Student: The target is the bacterial diversity-generating retroelement protein Avd: MVELSRMEVRADDVIQYGYIAVKQFPKSEKFVLATRITDTMWELAALISSAIDAQYNSDKIKLMKEADRELRKLRIMVRNSMKLGFLPFKKYEHWSKLNDELGRMIGAWMRQISNRKG

The starting nanobody, numbered sequentially, is: QVQLQESGGGTVQPGGSLKLSCSAAPELYRRSSAFGWFRQAPGQEREFVAGIIVKIDLTYYADSVKGRFTISRDNAMNAVYLQMNSVKAEDTAVYYCAAIVITRTRTEQYAIYYWGQGTQVTVSS

Tutor: Every structure and outcome here comes from comparing computed models of the complex, and nothing is measured.

Student: The first trial makes I52D, I53Y and L58R in the nanobody's CDR2. Ile52 grazes target Phe31, Ile53 rests against Phe31, Ala34, Thr35 and Thr38, and Leu58 meets Val22 and Lys23. Would this variant bind less well than the start?

Tutor: Yes, far less well by prediction, so the start remains the working design. No reliable pose emerges. Adding charges and bulk together may disrupt a largely nonpolar contact.

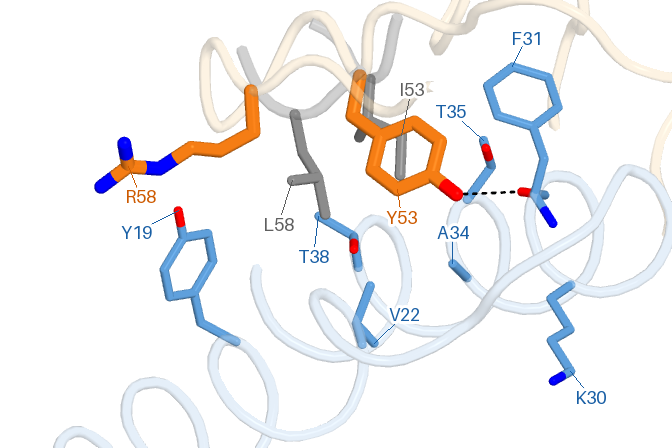
I53Y and L58R near target Val22, Phe31 and Thr38, with old side chains gray, new ones orange and target residues blue. These views use one predicted model apiece and draw its polar contacts as dashes; the text goes by what most predictions agree on, which may be fewer bonds.

Student: Next come G51F and I56G. Gly51 skims target Phe31, while Ile56 lies against Tyr19 and Thr38. True or false: this outperforms the working design.

Tutor: False, it is predicted to underperform badly, and its placement is uncertain. Phenylalanine may crowd the loop, while glycine gives up the isoleucine's packing.

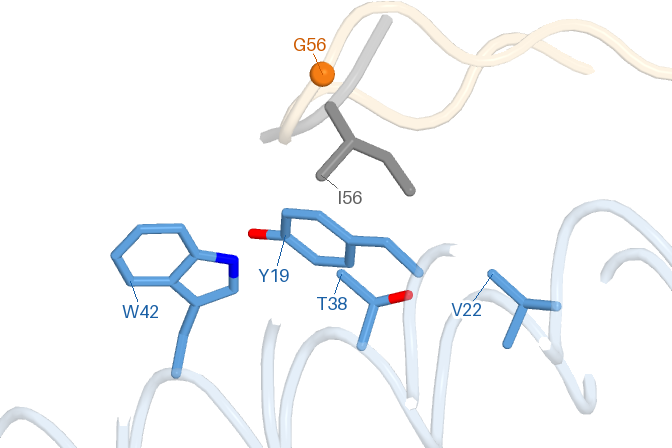
I56G laid onto the earlier pose, near target Tyr19, Thr38 and Trp42.

Student: Take S33R, K55R and Q109N. Ser33 in CDR1 hydrogen-bonds to target Asp39, Lys55 leans on Trp42, and Gln109 in CDR3 hydrogen-bonds to Arg36 and Thr40. What is the expected outcome?

Tutor: Binding is predicted to improve, and this becomes the working design. Both new arginines form salt bridges with target Asp39. Asn109 keeps a backbone bond to Arg36 and hydrogen-bonds to Thr40, Glu70 and Lys73. Better pairing with this charged surface probably helps, though no mutation can be credited alone.

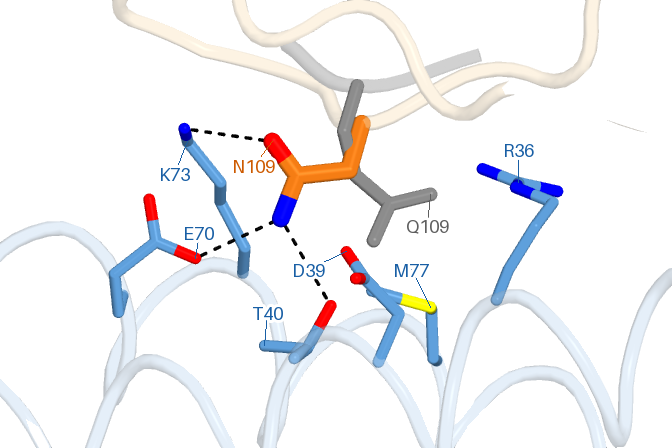
Q109N among target Arg36, Thr40, Glu70 and Lys73.

Student: Now Y60Q, R104P and E108D. Tyr60 bonds to the backbone of target Val22 and contacts Phe31 and Ala34. Arg104 forms salt bridges with target Asp39, Glu43 and Glu70, as Glu108 does with Arg36. Would binding weaken?

Tutor: Yes, it is predicted to. Asp108 keeps its bridge, but Gln60 retains only target Phe31 and Pro104 merely brushes Lys73. Losing the ring and the positive charge could both matter.

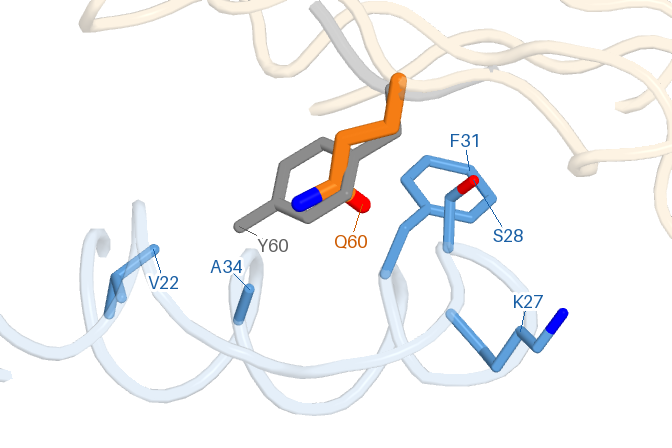
Y60Q beside target Val22, Phe31 and Ala34.

Student: R33K, I102L and R104Y alter the Arg33 bridge to target Asp39, the Ile102 contact with Arg36 and Asp39, and the Arg104 bridges to the acidic cluster. True or false: this variant is expected to bind better.

Tutor: False, it is modelled as far weaker. Lys33 and Leu102 preserve their predecessors' contacts, whereas Tyr104 hardly engages the acids. That points toward the lost charge at 104, without isolating it.

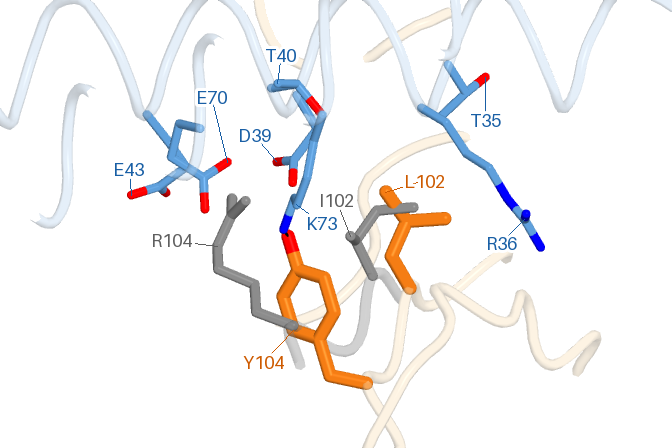
R104Y and I102L near target Arg36, Asp39, Glu43 and Glu70.

Student: What should I expect from I53L, R104P and Y110D? Ile53 covers the patch around target Phe31 and Thr35, Arg104 holds the acids, and Tyr110 just reaches Arg36.

Tutor: Binding is expected to be much impaired. Leu53 covers the same patch, but Pro104 abandons the salt bridges and Asp110 finds no lasting partner. A more negative CDR3 probably suits the acidic cluster poorly.

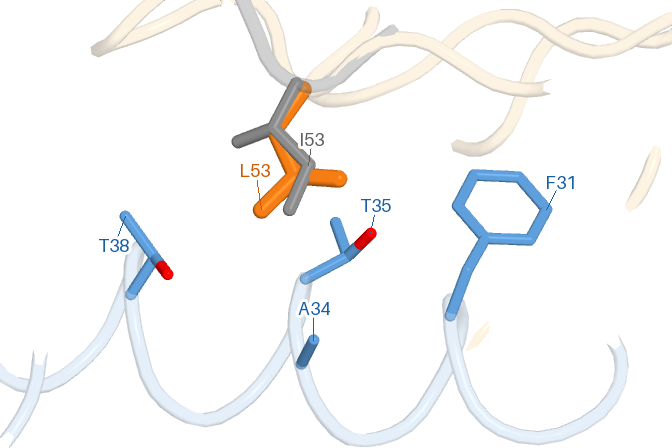
I53L against target Phe31, Ala34, Thr35 and Thr38.

Student: Consider Y60S and E108D. Tyr60 touches target Val22, Phe31 and Ala34, and Glu108 pairs with Arg36. Would this bind less well?

Tutor: Yes, the prediction is far worse, with no dependable pose. Since Asp108 can keep its bridge in the earlier variant, I suspect serine, which is too small to replace an aromatic ring.

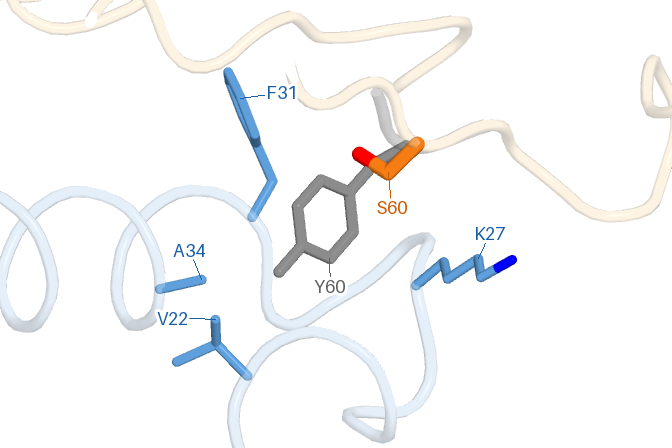
Y60S laid onto the earlier pose, near target Val22, Phe31 and Ala34.

Student: Then L58I, I102E and Y113F. Leu58 contacts target Val22 and Lys23, Ile102 lies over Arg36 and Asp39, and Tyr113 grazes Val32. True or false: these beat the working design.

Tutor: False, they are expected to underperform. Phe113 settles against target Val32, but Ile58 loses Val22. Glu102 bridges to target Arg36 while the binder's Glu108 loses that bridge, and it also sits near Asp39, where repulsion is plausible.

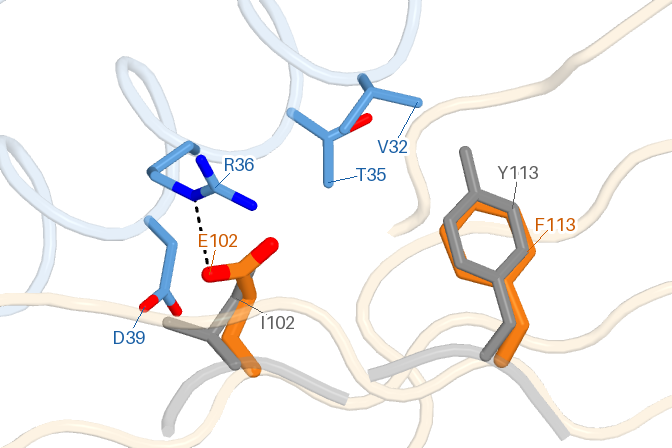
I102E and Y113F near target Val32, Arg36 and Asp39.

Student: What is the forecast for I102P and N109H? Ile102 rests on target Arg36 and Asp39, and Asn109 bonds with Arg36, Thr40, Glu70 and Lys73.

Tutor: Predicted binding is severely impaired, with no trustworthy structure to explain why. Proline might distort CDR3, and histidine might not fit asparagine's hydrogen-bond network.

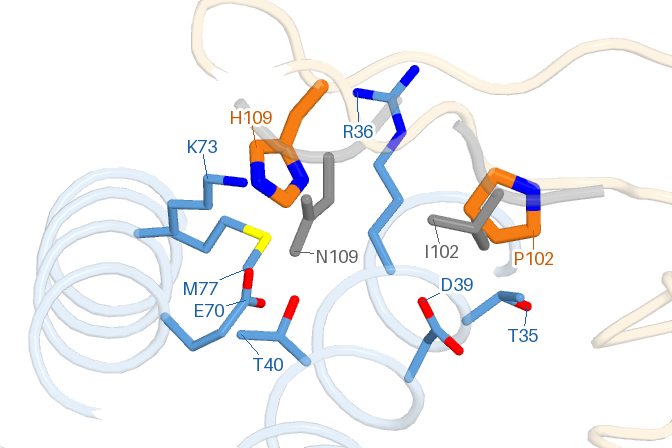
N109H and I102P near target Arg36, Asp39, Thr40 and Lys73.

Student: Now I52V, R55K and R104N. Ile52 brushes target Phe31, Arg55 engages Asp39 and Trp42, and Arg104 spans the acids. Would the variant bind less well?

Tutor: Yes, according to the prediction. Val52 changes little, Lys55 keeps target Trp42 but not Asp39, and Asn104 only hydrogen-bonds to Lys73. The missing salt bridges are the likely cost.

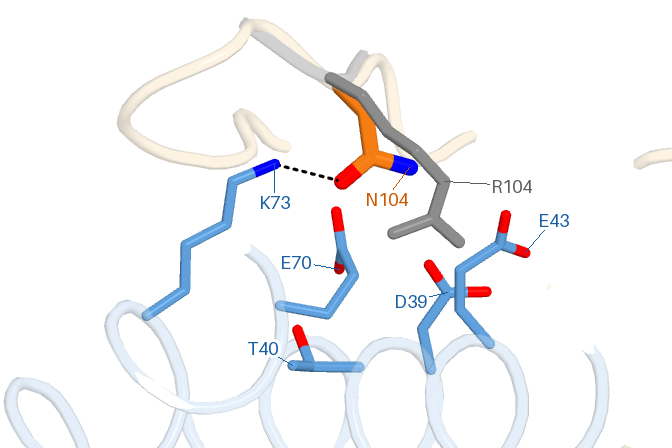
R104N near target Asp39, Glu43, Glu70 and Lys73.

Student: With I53D and Y113I, the nanobody replaces an isoleucine lying on target Phe31, Ala34, Thr35 and Thr38, and a tyrosine skimming Val32. True or false: this outperforms the working design.

Tutor: True, it is predicted to, and both mutations carry forward. Asp53 switches to target Tyr19, touching it and forming a hydrogen bond, while the binder's Ile100 gains contact with Val32 and Thr35. Ile113 still only skims Val32. The new polar partner and shifted packing may outweigh the losses, which include the Arg55 bridge and the Tyr60 hydrogen bond.

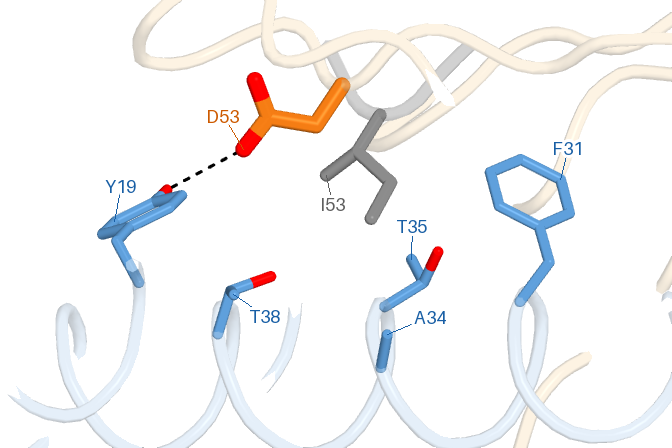
I53D near target Tyr19, Phe31 and Thr38.

Student: How should R106G, E108Q and N109G fare? Arg106 sits near the similarly charged target Arg69, Glu108 now only brushes Arg36 and Lys73, and Asn109 holds its network around Thr40.

Tutor: Binding is expected to be far poorer, and the pose is unresolved. Any relief of repulsion may be outweighed by a floppier loop and the loss of asparagine's bonds.

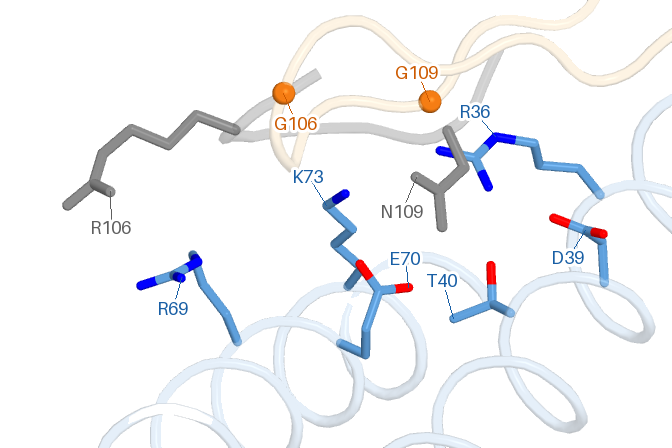
N109G and R106G near target Thr40, Arg69, Glu70 and Lys73.

Student: Next are R33G, Y60R and I113A. Arg33 pairs with target Asp39, Tyr60 contacts Val22, Phe31 and Ala34, and Ile113 grazes Val32. Would binding suffer?

Tutor: Yes, greatly, as modelled. Gly33 cannot form the bridge, Arg60 keeps only target Phe31, and Ala113 stays marginal. The binder's Arg55 regains Asp39, but that apparently cannot offset the lost bridge and packing.

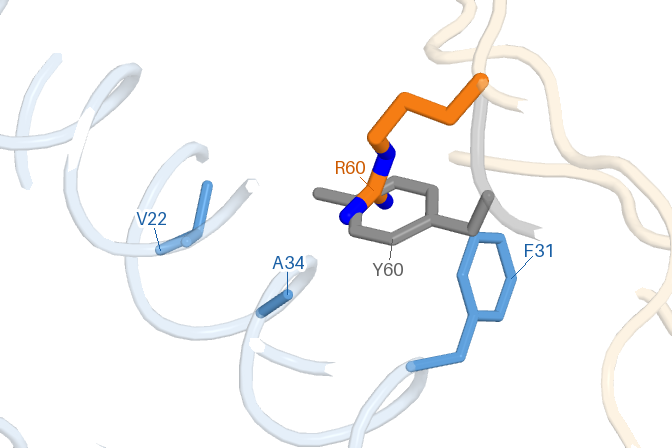
Y60R beside target Val22, Phe31 and Ala34.

Student: Consider F35L, L58D and I100V. Phe35 lightly touches target Phe31, Leu58 lies on Tyr19 and Lys23, and Ile100 meets Phe31, Val32 and Thr35. True or false: this variant does better.

Tutor: True, computed binding improves, making this the working design. Leu35 remains peripheral, Asp58 has no stable contact, and Val100 keeps target Phe31 and Thr35. Elsewhere the binder's Phe38 reaches Phe31, its Arg55 bridges to Asp39, and its Tyr60 trades Ala34 for Lys30. Smaller side chains may let the surfaces settle together, though the contacts give no clear cause.

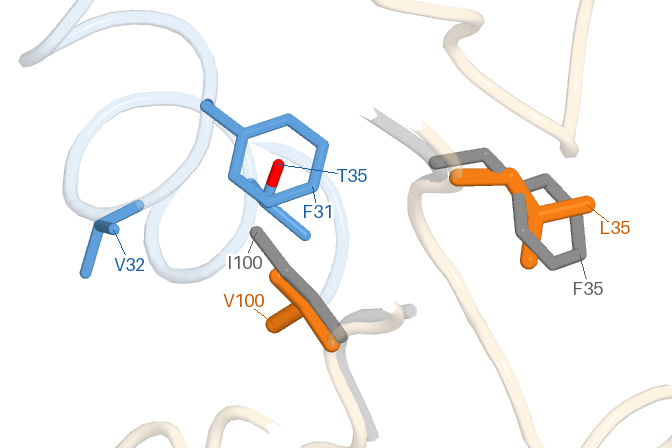
I100V and F35L near target Phe31, Val32 and Thr35.

Student: What is expected of R55K, D58L and N109Q, which restore starting residues? Arg55 engages target Asp39 and Trp42, Asp58 lacks a steady partner, and Asn109 bonds with Arg36, Thr40, Glu70 and Lys73.

Tutor: A large loss is predicted. Leu58 touches target Lys23, but Lys55 loses Asp39, and Gln109 leaves Glu70 and Lys73 to bond around Arg36, Asp39 and Thr40. The binder's Arg104 also loses Glu43, and its Glu108 loses Arg36. The new hydrogen bonds seem a poor exchange for those salt bridges.

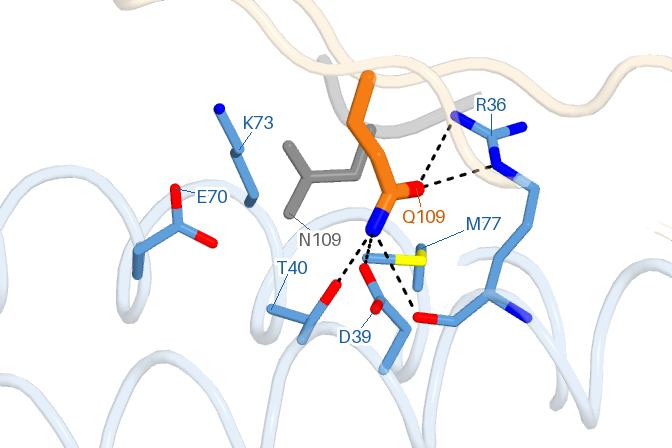
N109Q among target Arg36, Asp39, Thr40, Glu70 and Lys73.

Student: R33S and R104F replace two arginines, the first bridging to target Asp39 and the second to Asp39, Glu43 and Glu70. Would this bind less well?

Tutor: Yes, far less well in the prediction, which offers no convincing pose. Neither replacement is charged, so the acidic cluster presumably loses much of its attraction.

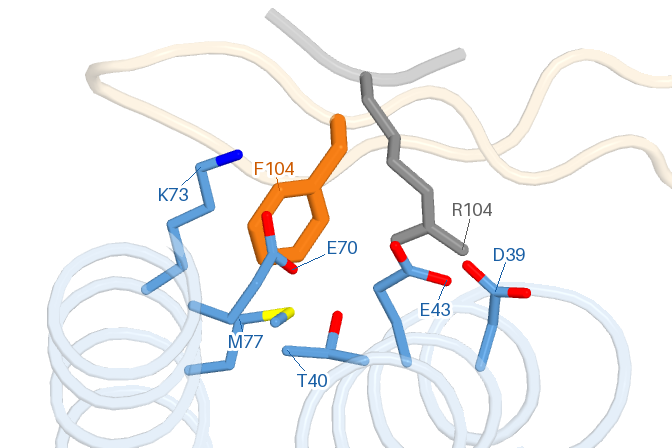
R104F laid onto the earlier pose, near target Asp39, Glu43 and Glu70.

Student: Now D53F, Y60H and A99V. Asp53 bonds to target Tyr19, Tyr60 rests on Lys30 and Phe31, and Ala99 brushes Phe31. True or false: these improve on the working design.

Tutor: False, they are predicted to fall far short. Phe53 leaves target Tyr19 for Ala34 and Thr35, His60 keeps only Lys30, and Val99 makes no lasting contact. Losing the Tyr19 bond and loosening the hold on Phe31 probably both hurt.

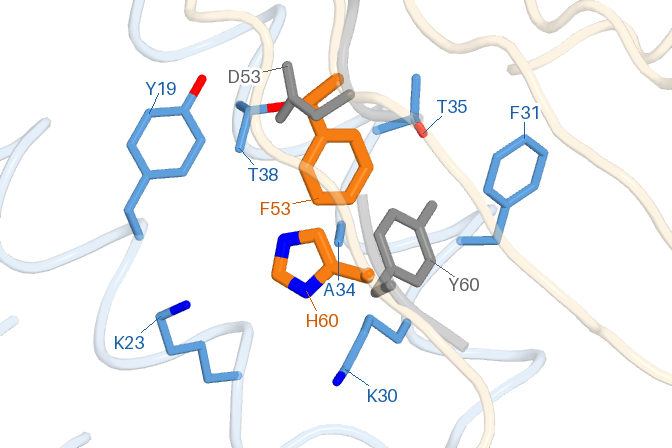
D53F and Y60H near target Tyr19, Lys30, Phe31 and Ala34.

Student: What is the outlook for R104Y, Y110L and A111L? Arg104 bridges to the acids, Tyr110 grazes target Arg36, and Ala111 sits against that same arginine.

Tutor: Binding is predicted to be much weaker. Leu111 adds target Val32, Leu110 has no steady partner, and Tyr104 hydrogen-bonds to Asp39 while lying against Glu43 and Glu70. Even when it touches the same acids, a neutral ring seems unable to replace arginine.

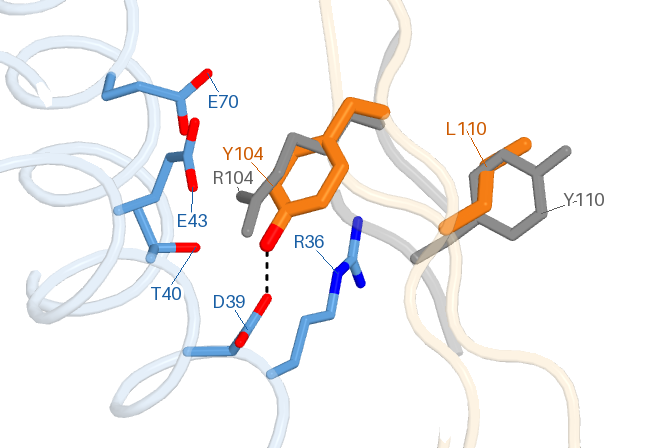
R104Y and Y110L near target Arg36, Asp39, Glu43 and Glu70.

Student: Which design comes out best overall?

Tutor: The one carrying S33R, F35L, I53D, K55R, L58D, I100V, Q109N and Y113I, predicted to bind far better than the start: QVQLQESGGGTVQPGGSLKLSCSAAPELYRRSRALGWFRQAPGQEREFVAGIDVRIDDTYYADSVKGRFTISRDNAMNAVYLQMNSVKAEDTAVYYCAAVVITRTRTENYAIIYWGQGTQVTVSS

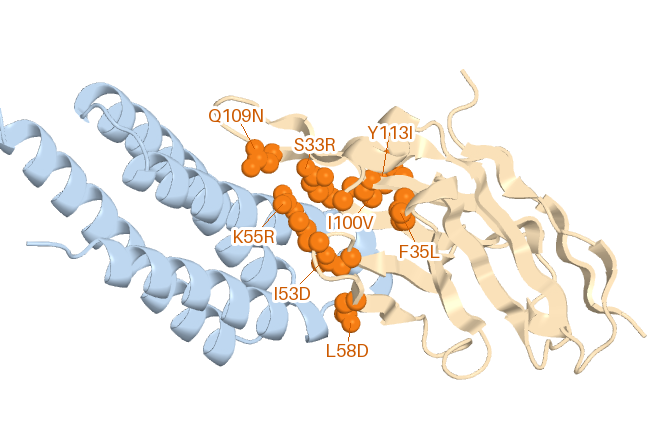
The final complex, with the target pale blue, the binder pale orange and side chains that differ from the start as orange spheres.

Student: So what does this target want from a binder?

Tutor: The mutations always come in groups, so individual roles are inferred. The predictions favor positive charge facing target Asp39, Glu43 and Glu70, supplied by binder Arg104 with Arg33 and Arg55. Every variant that replaces Arg104 fares worse. Nearby, they favor a short amide at binder position 109, bonding to target Thr40, Glu70 and Lys73, and an aliphatic side chain at 102.

They also favor a nonpolar surround for target Phe31, including binder Ala34, Phe38, Phe48, Tyr60 and Val100, and a small hydrogen-bond acceptor, Asp53, for target Tyr19. On the binder, they argue against neutral residues at 104, replacing Tyr60, aromatic rings at 53, an acid at 102, and glycine or proline at the loops' contact positions.